An aspartate, flanked on its helix by both polar and aliphatic side chains, marked the site on the DUF5405 domain-containing protein against which a nanobody (VHH) was designed.

Target sequence: MEMYIGEKYKLTSDPMNVIINEKYEKKNKEGKVLGHGYKVVGYYSTVTKALIALLHKDLRESEAKSVEELLESIDTAVIKILNREGEL

Starting nanobody sequence: QVQLVESGGGLVQAGGSLRLSCTASGYPVSKMIMAWYRQAPGKERELVAAILRTGGAEYADSVKGRFTISRDNTKNTVSLQMDSLKPEDTAVYYCNAAYLDPERDTLAAFWGQGTQVTVSS

The predicted pose of the binder on its target:
């Protein structure tokens, strides 16, 4: 399973977990952006729990505009769950 | 507990129009993702249209340009205007409401009983 949540996160899975992955920029020693990667930032038993965790994390760290964009992305993921796309 | 009451289904000729309505009680429609799904006999339920909490709308490709979802926060109602109807649109249409509930760590989802739409050729 792979589900993108906005530009910053993606959800993946293994047999036991739903995994939140956070995008980071790859940089050289001079700070030049060479590309991007993903790092694991949490493990959850369900997609619902992972989405709730993203909501709490971003509300603590984000400006109002980026919160609204994250909320839209989370709402889109909820629709996919209810439409059985990306079902776990 | 959220309850959803649907109306507006019926029989219509191809090329015609219908307007479905869904009135919610127990929680504001502005705080939920509201959607219309449909299910034809022998087929899986499919998303038709959704309106996000921000007011953004999403549509299935098969209905884009013909269907319009809208929300009236004052009446606590979501509507689906269906124009240029085709026989392939024949299905039971279900209103759906959903939100994430952090206090219970769950996805809350509620469904109406469904309203039949039949489009004759």
């Amino acid at each position: 399973m792979e589900m993108y949540i906005g530009e910053k996160y993606k959800l993946t899975s293994d047999p036991m977990n739903v995994i939140i992955n956070e995008k980071y920029e790859k940089k050289n020693k001079e700070g030049k952006v060479l590309g991007h990667g993903y790092k694991v930032v949490g493990y959850y038993s369900t997609v619902t729990k992972a989405l709730i965790a993203l909501l709490h994390k971003d509300l603590r760290e984000s400006e109002a505009k980026s919160v609204e964009e994250l909320l839209e992305s989370i709402d889109t993921a909820v629709i996919k769950i209810l439409n059985r796309e990306g079902e776990l | 507990q959220v309850q959803l009451v649907e109306s507006g289904g019926g029989l219509v000729q191809a090329g015609g129009s219908l307007r479905l309505s869904c009135t919610a009680s127990g929680y504001p429609v502005s705080k939920m993702i509201m959607a219309w799904y449909r299910q034809a006999p022998g087929k899986e339920r499919e998303l038709v249209a959704a309106i996000l909490r921000t007011g953004g709308a999403e549509y299935a490709d098969s209905v884009k340009g013909r269907f319009t979802i809208s929300r009236d926060n004052t009446k606590n109602t979501v509507s689906l205007q269906m124009d240029s109807l085709k026989p392939e649109d024949t299905a039971v249409y279900y209103c759906n409401a959903a939100y994430l509930d952090p206090e219970r760590d769950t996805l809350a989802a509620f469904w109406g009983q469904g309203t039949q739409v039949t489009v004759s050729s």

All structures and binding outcomes described here were computed predictions, not measurements. Residues were numbered sequentially along each chain, without an antibody numbering scheme.

The aspartate, target D75, formed a salt bridge with binder R53 in the starting model. Binder CDR1 and CDR2 covered the surrounding helix from target E72 to I79, framework residues met target L82 and N83, and CDR3 reached across to target K49, L51 and I52. A script chose the mutations and applied them to the running best, initially the starting design.

Trial 1 introduced L52N+R53M in CDR2. Binder L52 had rested against target E72 and D75, and R53 had held D75 through its salt bridge and a backbone hydrogen bond. For this variant, predicted binding deteriorated, and the nanobody could not be placed with confidence. Loss of the leucine's packing or the arginine's charge may have been responsible, but the two were not separated.

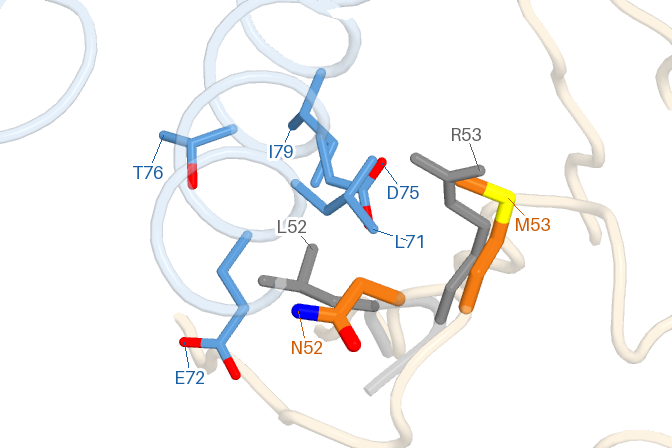
Binder L52N+R53M near target E72 and D75, with old side chains in gray, new ones in orange and target residues in blue. In every panel, a dashed line is a polar contact in that particular model; the discussion ignores those that don't recur across predictions.

Trial 2 combined P102M+L107G in CDR3. Binder P102 had grazed target I52 and H56, while L107 had lain against target V78 and L82. The computed verdict was beneficial, and both mutations were carried forward. M102 packed against target L55, H56 and L59 and made a backbone hydrogen bond to H56, whereas G107 only skimmed target T48 and L88. Binder W111 gained packing and a hydrogen bond at the backbone of target G86, and binder D105 lost its packing on target K49. Methionine plausibly covered a nonpolar patch while glycine let the loop resettle, although neither could be credited alone.

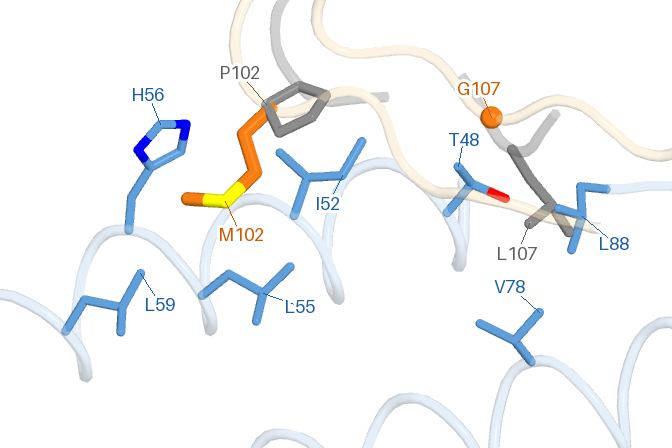
Binder P102M+L107G with target T48, L55, H56, L59, V78 and L88.

Trial 3 made R53Y, replacing the binder arginine that formed the salt bridge and backbone hydrogen bond with target D75. Due to R53Y, the modelled interaction was severely undermined. No reliable arrangement of the complex emerged. A rigid aromatic ring may have been difficult to accommodate beside the aspartate.

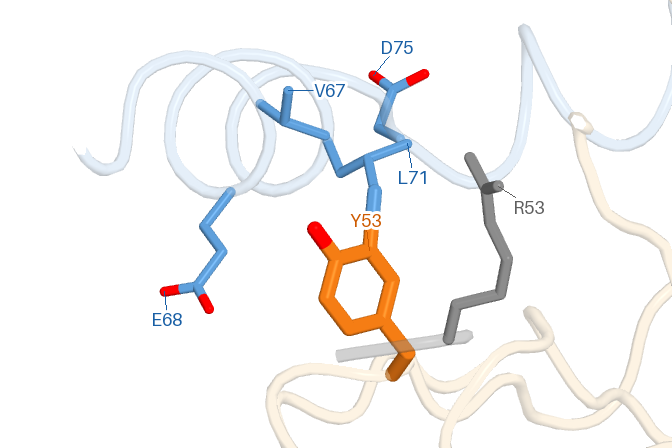
Binder R53Y with target V67, E68, L71 and D75.

Trial 4 paired L52H+G107Q. Binder L52 had packed against target E72 and D75, and G107 had lightly touched target T48 and L88. With these mutations in place, the binder was predicted to underperform the running best, and its position was uncertain. Both replacements tried for L52 were polar, which suggested a preference for leucine, but each came with a second mutation.

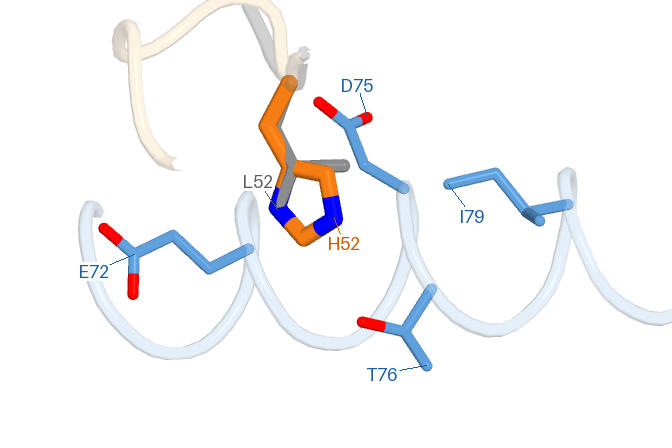
Binder L52H with target E72, D75, T76 and I79.

Trial 5 tested Y99W in CDR3, where the tyrosine had only brushed target L88. For the Y99W variant, predicted binding persisted essentially unchanged, and the mutation was not kept. Tryptophan made the same marginal contact, so the larger ring apparently found no further surface to cover.

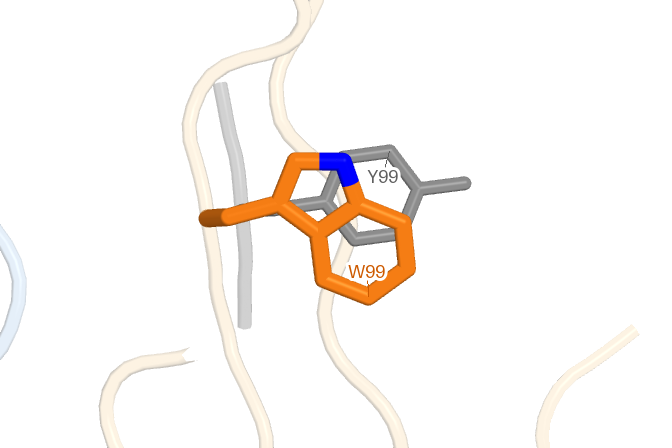
Binder Y99W, with no target residue close enough to be drawn.

Trial 6 introduced T106L at a CDR3 residue on the fringe of target T48 and I52. The prediction was strongly detrimental and gave no dependable binding pose. Leucine may have crowded the helix or altered the loop, but the threonine's sparse contacts did not explain so large an effect.

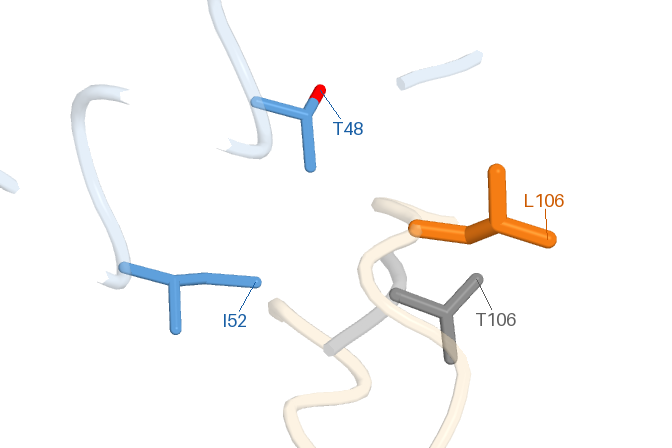
Binder T106L beside target T48 and I52.

Trial 7 made R53T, exchanging the CDR2 arginine that paired with target D75. Due to R53T, the predicted interaction was reinforced, and the variant became the running best. T53 kept the backbone hydrogen bond to D75, added one from its hydroxyl and packed against the same residue. Packing of binder A50 on target I79 and of binder W111 on target G86 receded. A short hydrogen bond donor seemingly satisfied the aspartate without a salt bridge, perhaps at a lower cost in side-chain ordering.

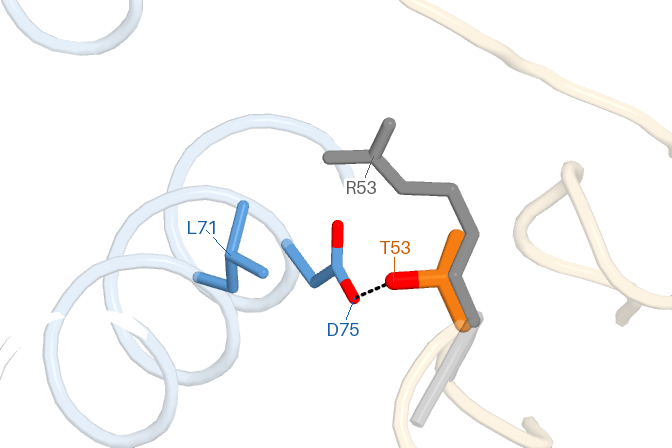
Binder R53T beside target L71 and D75.

Trial 8 combined A98Y+Y99T in CDR3. Binder A98 had made faint contact with target V78, L82 and L88, and Y99 with L88 alone. With both in place, the binder fell far below the running best in the prediction and lacked a trustworthy pose. Tyrosine may have overfilled the space around the alanine, although removal of the ring at position 99 could also have contributed.

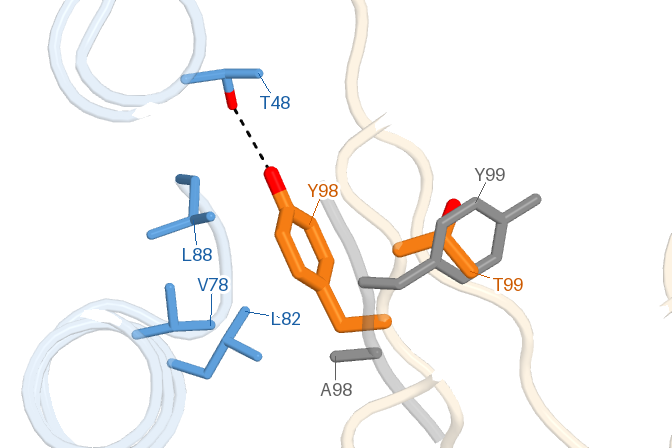
Binder A98Y+Y99T with target T48, V78, L82 and L88.

Trial 9 applied T53R+T54S to the CDR2 threonines, which had packed against and hydrogen bonded to target D75 and E72, respectively. For this variant, expected binding stayed about the same, and both threonines were retained. R53 restored the salt bridge, and S54 preserved the contacts with E72. Binder A50 and W111 regained their packing, and binder M102 recovered a backbone hydrogen bond to target H56. Either hydroxyl side chain appeared able to serve E72, and threonine's earlier advantage over arginine was not evident in this combination.

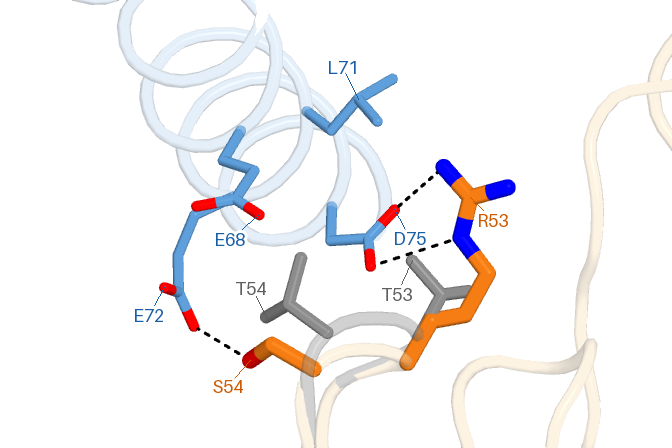
Binder T53R+T54S with target E68, L71, E72 and D75.

Trial 10 joined A50L+A108D. Binder A50 in CDR2 had just reached target I79, and A108 in CDR3 had just reached target L88. The computed verdict was strongly detrimental, with no well-defined complex. Extra bulk against I79 and a charge beside the nonpolar L88 were both plausible causes.

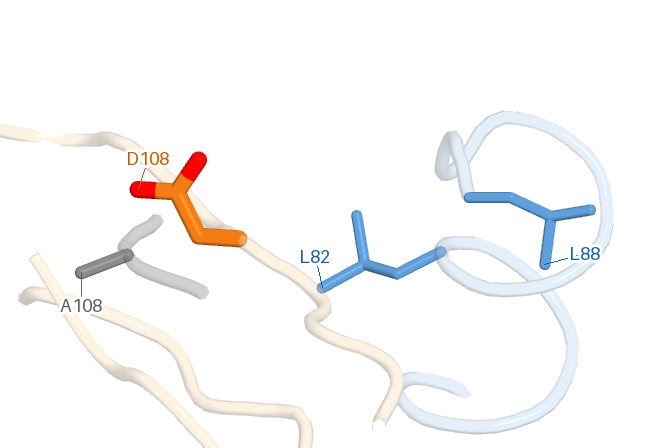
Binder A108D near target L82 and L88.

Trial 11 introduced N96L+A108L in CDR3, where the original residues had grazed target L82 and L88, respectively. Due to this pair, the modelled interaction was greatly weakened, and the nanobody could not be positioned reliably. Nearby target leucines apparently did not guarantee room for more hydrophobic bulk, although the responsible mutation remained unidentified.

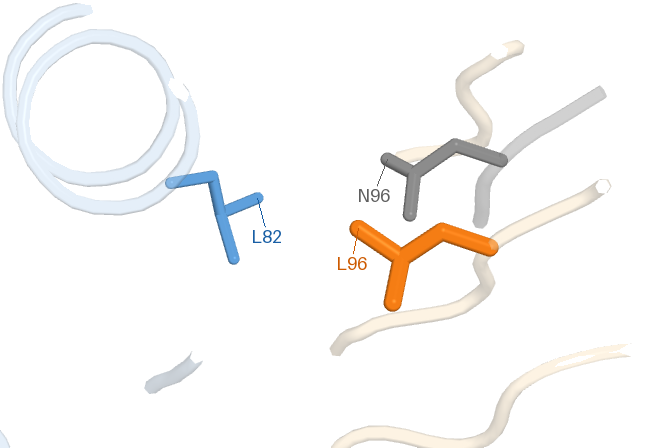
Binder N96L beside target L82.

Trial 12 tested A50M alone, at the alanine that lightly touched target I79. With A50M in place, the binder was predicted to underperform the running best by a wide margin. No credible pose was obtained. Together with the variant containing A50L, this suggested that position 50 had space only for a small side chain.

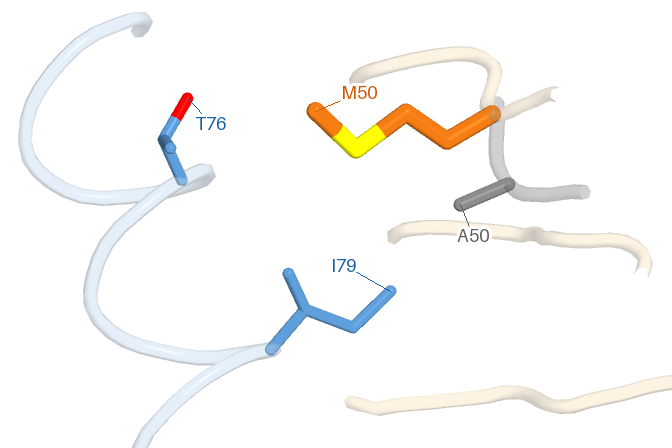
Binder A50M near target T76 and I79.

Trial 13 combined D101E+G107D in CDR3. Binder D101 had skimmed target I52, and G107 had skimmed target T48 and L88. For this variant, predicted binding deteriorated sharply, leaving the pose unresolved. As with G107Q, giving the glycine a polar side chain may have disturbed the loop, but neither trial isolated that change.

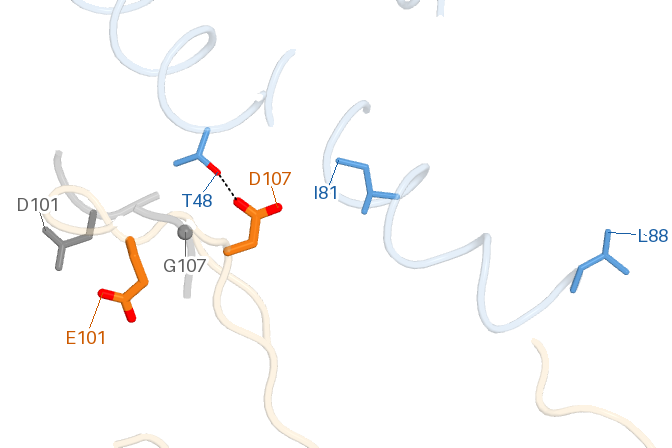
Binder D101E+G107D with target T48, I81 and L88.

Trial 14 made E58L in CDR2, where the glutamate had hydrogen bonded to target T76. The change was computed to be largely inconsequential and was not adopted. Leucine lost the bond and made only glancing contact with target T76 and I79, implying that this hydrogen bond contributed little.

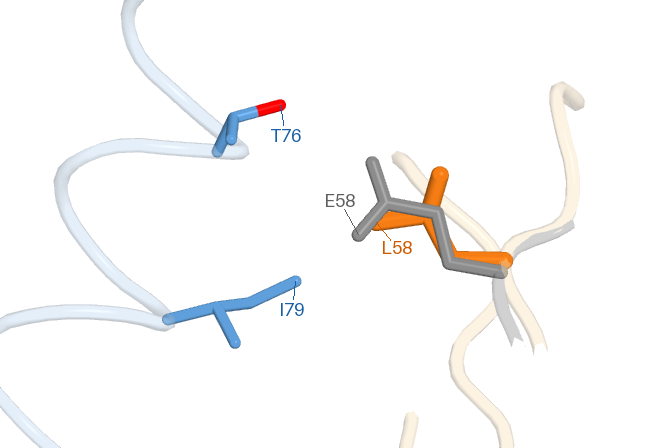
Binder E58L beside target T76 and I79.

Trial 15 paired M102Y+A109E in CDR3. Binder M102 had covered target L55, H56 and L59, while A109 had brushed target L82 and L88. Due to these mutations, the predicted interaction was undermined. Y102 packed only against H56, and E109 lay against L82. Binder T54 lost its hydrogen bond to target E72, and binder D105 lost the backbone hydrogen bond and salt bridge that it had by then formed with target K49. Uncovering two leucines and placing a charge against another could each have been costly.

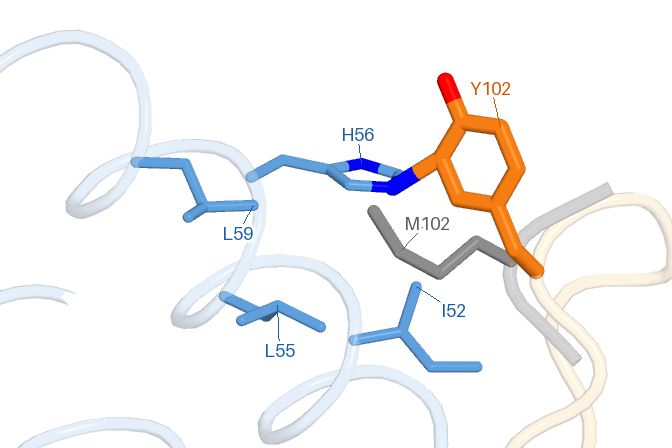
Binder M102Y with target I52, L55, H56 and L59.

Trial 16 introduced D105W, replacing the CDR3 aspartate that held target K49 by a salt bridge and a backbone hydrogen bond. With D105W in place, the binder outperformed the running best in the prediction, and the mutation was carried forward. W105 kept the backbone bond and spread over target K49, I52, A53 and H56, while binder M102 regained its backbone hydrogen bond to H56. Burial of this helical surface by the indole probably outweighed the lost ion pair.

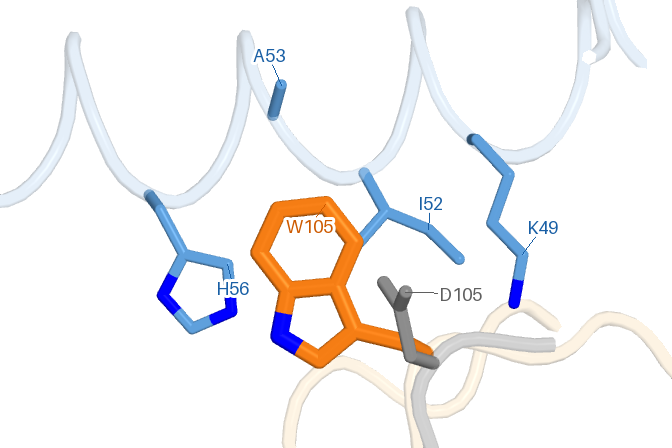
Binder D105W with target K49, I52, A53 and H56.

Trial 17 tested I33V in CDR1, where isoleucine had rested on target D75, V78 and I79. For the I33V variant, modelled binding remained about the same, and isoleucine was retained. Valine still packed against D75 and I79 but not V78, and binder Y37 gained a hydrogen bond to target N83. The two changes may have offset each other, or both may have been minor.

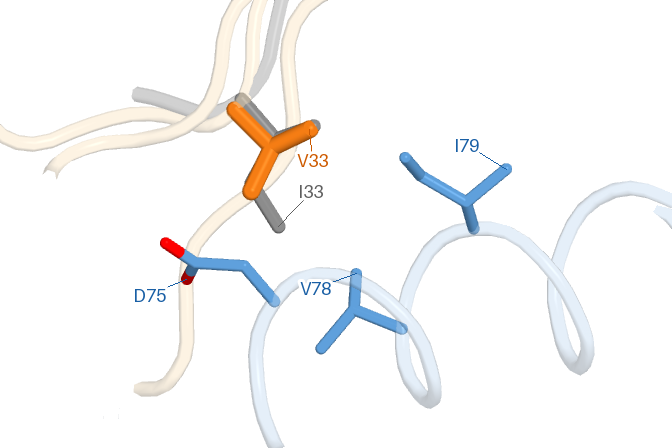
Binder I33V with target D75, V78 and I79.

Trial 18 made A109V at a CDR3 alanine in marginal contact with target L82. The predicted effect was negligible, and the running best stood. Valine packed against target L82 and L88, while binder L52 reached target I79 and binder T54 reached target L71. The position seemed to have room for valine, but the contacts did not explain the absence of a gain.

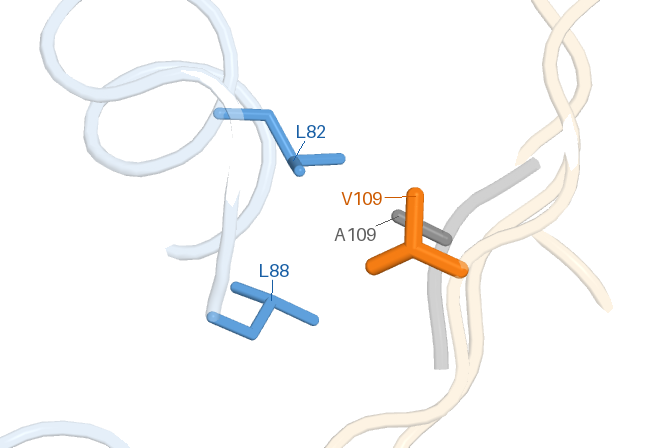
Binder A109V beside target L82 and L88.

Trial 19 introduced Y99I at the CDR3 tyrosine that grazed target L88. Due to Y99I, the computed interaction was weakened, and the mutation was discarded. Isoleucine grazed L88 likewise, and binder T54 gained packing on target L71, so the contacts did not account for the loss. Because tryptophan had been tolerated and the variant containing threonine had not, an aromatic ring here may have supported the shape of CDR3.

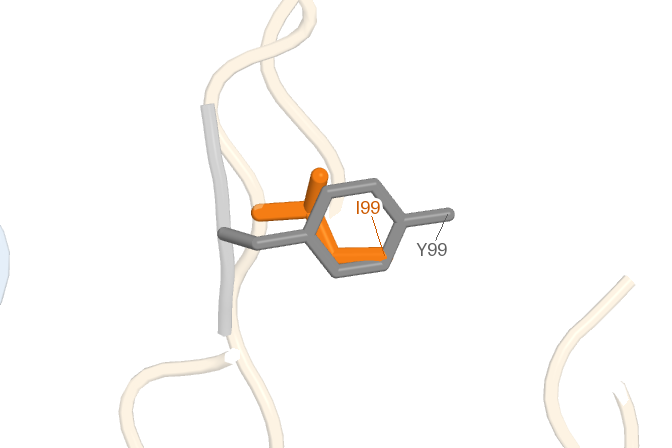
Binder Y99I, with no target residue near enough to be shown.

The best design overall came from trial 16 and carried R53T+P102M+D105W+L107G. It was predicted to bind far better than the starting nanobody, with moderate confidence in the modelled interface.

Final nanobody sequence: QVQLVESGGGLVQAGGSLRLSCTASGYPVSKMIMAWYRQAPGKERELVAAILTTGGAEYADSVKGRFTISRDNTKNTVSLQMDSLKPEDTAVYYCNAAYLDMERWTGAAFWGQGTQVTVSS

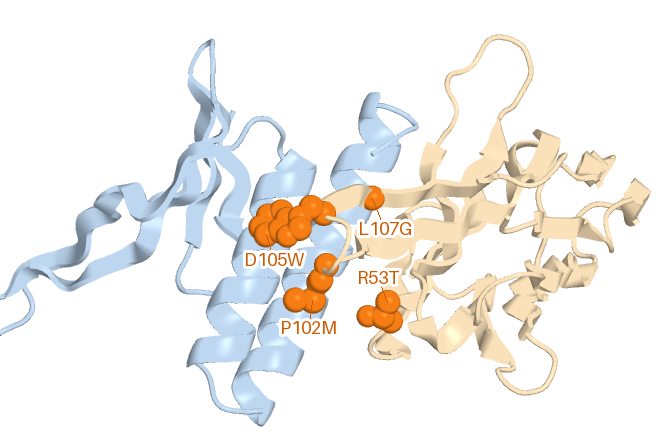
The whole final complex, with the target in pale blue, the binder in pale orange and side chains that differ from the start as orange spheres.

Taken together, the predictions favored short hydrogen bond donors opposite the target's acidic residues and broad nonpolar coverage of its helices. Threonines at binder positions 53 and 54 served target D75 and E72, with arginine and serine a comparable pair, and aliphatic residues at 33 and 52 packed alongside. In CDR3, L100 bridged target L51, I52, L55 and V78, a flexible methionine at 102 covered target L55, H56 and L59, and tryptophan at 105 covered target K49, I52, A53 and H56. Framework R45 hydrogen bonded to the backbone of target L82, although neither it nor binder L100 was varied.

The predictions also favored keeping binder A50 small, position 99 aromatic and T106 unchanged, and avoiding tyrosine at 53. Less directly, through paired mutations, they argued against polar replacements for binder L52 or G107 and against enlarging A98 or A108. Added bulk at lightly contacting positions was usually neutral or harmful in the models, and the enlargements that were retained, at 102 and 105, both lay across the target helix around H56.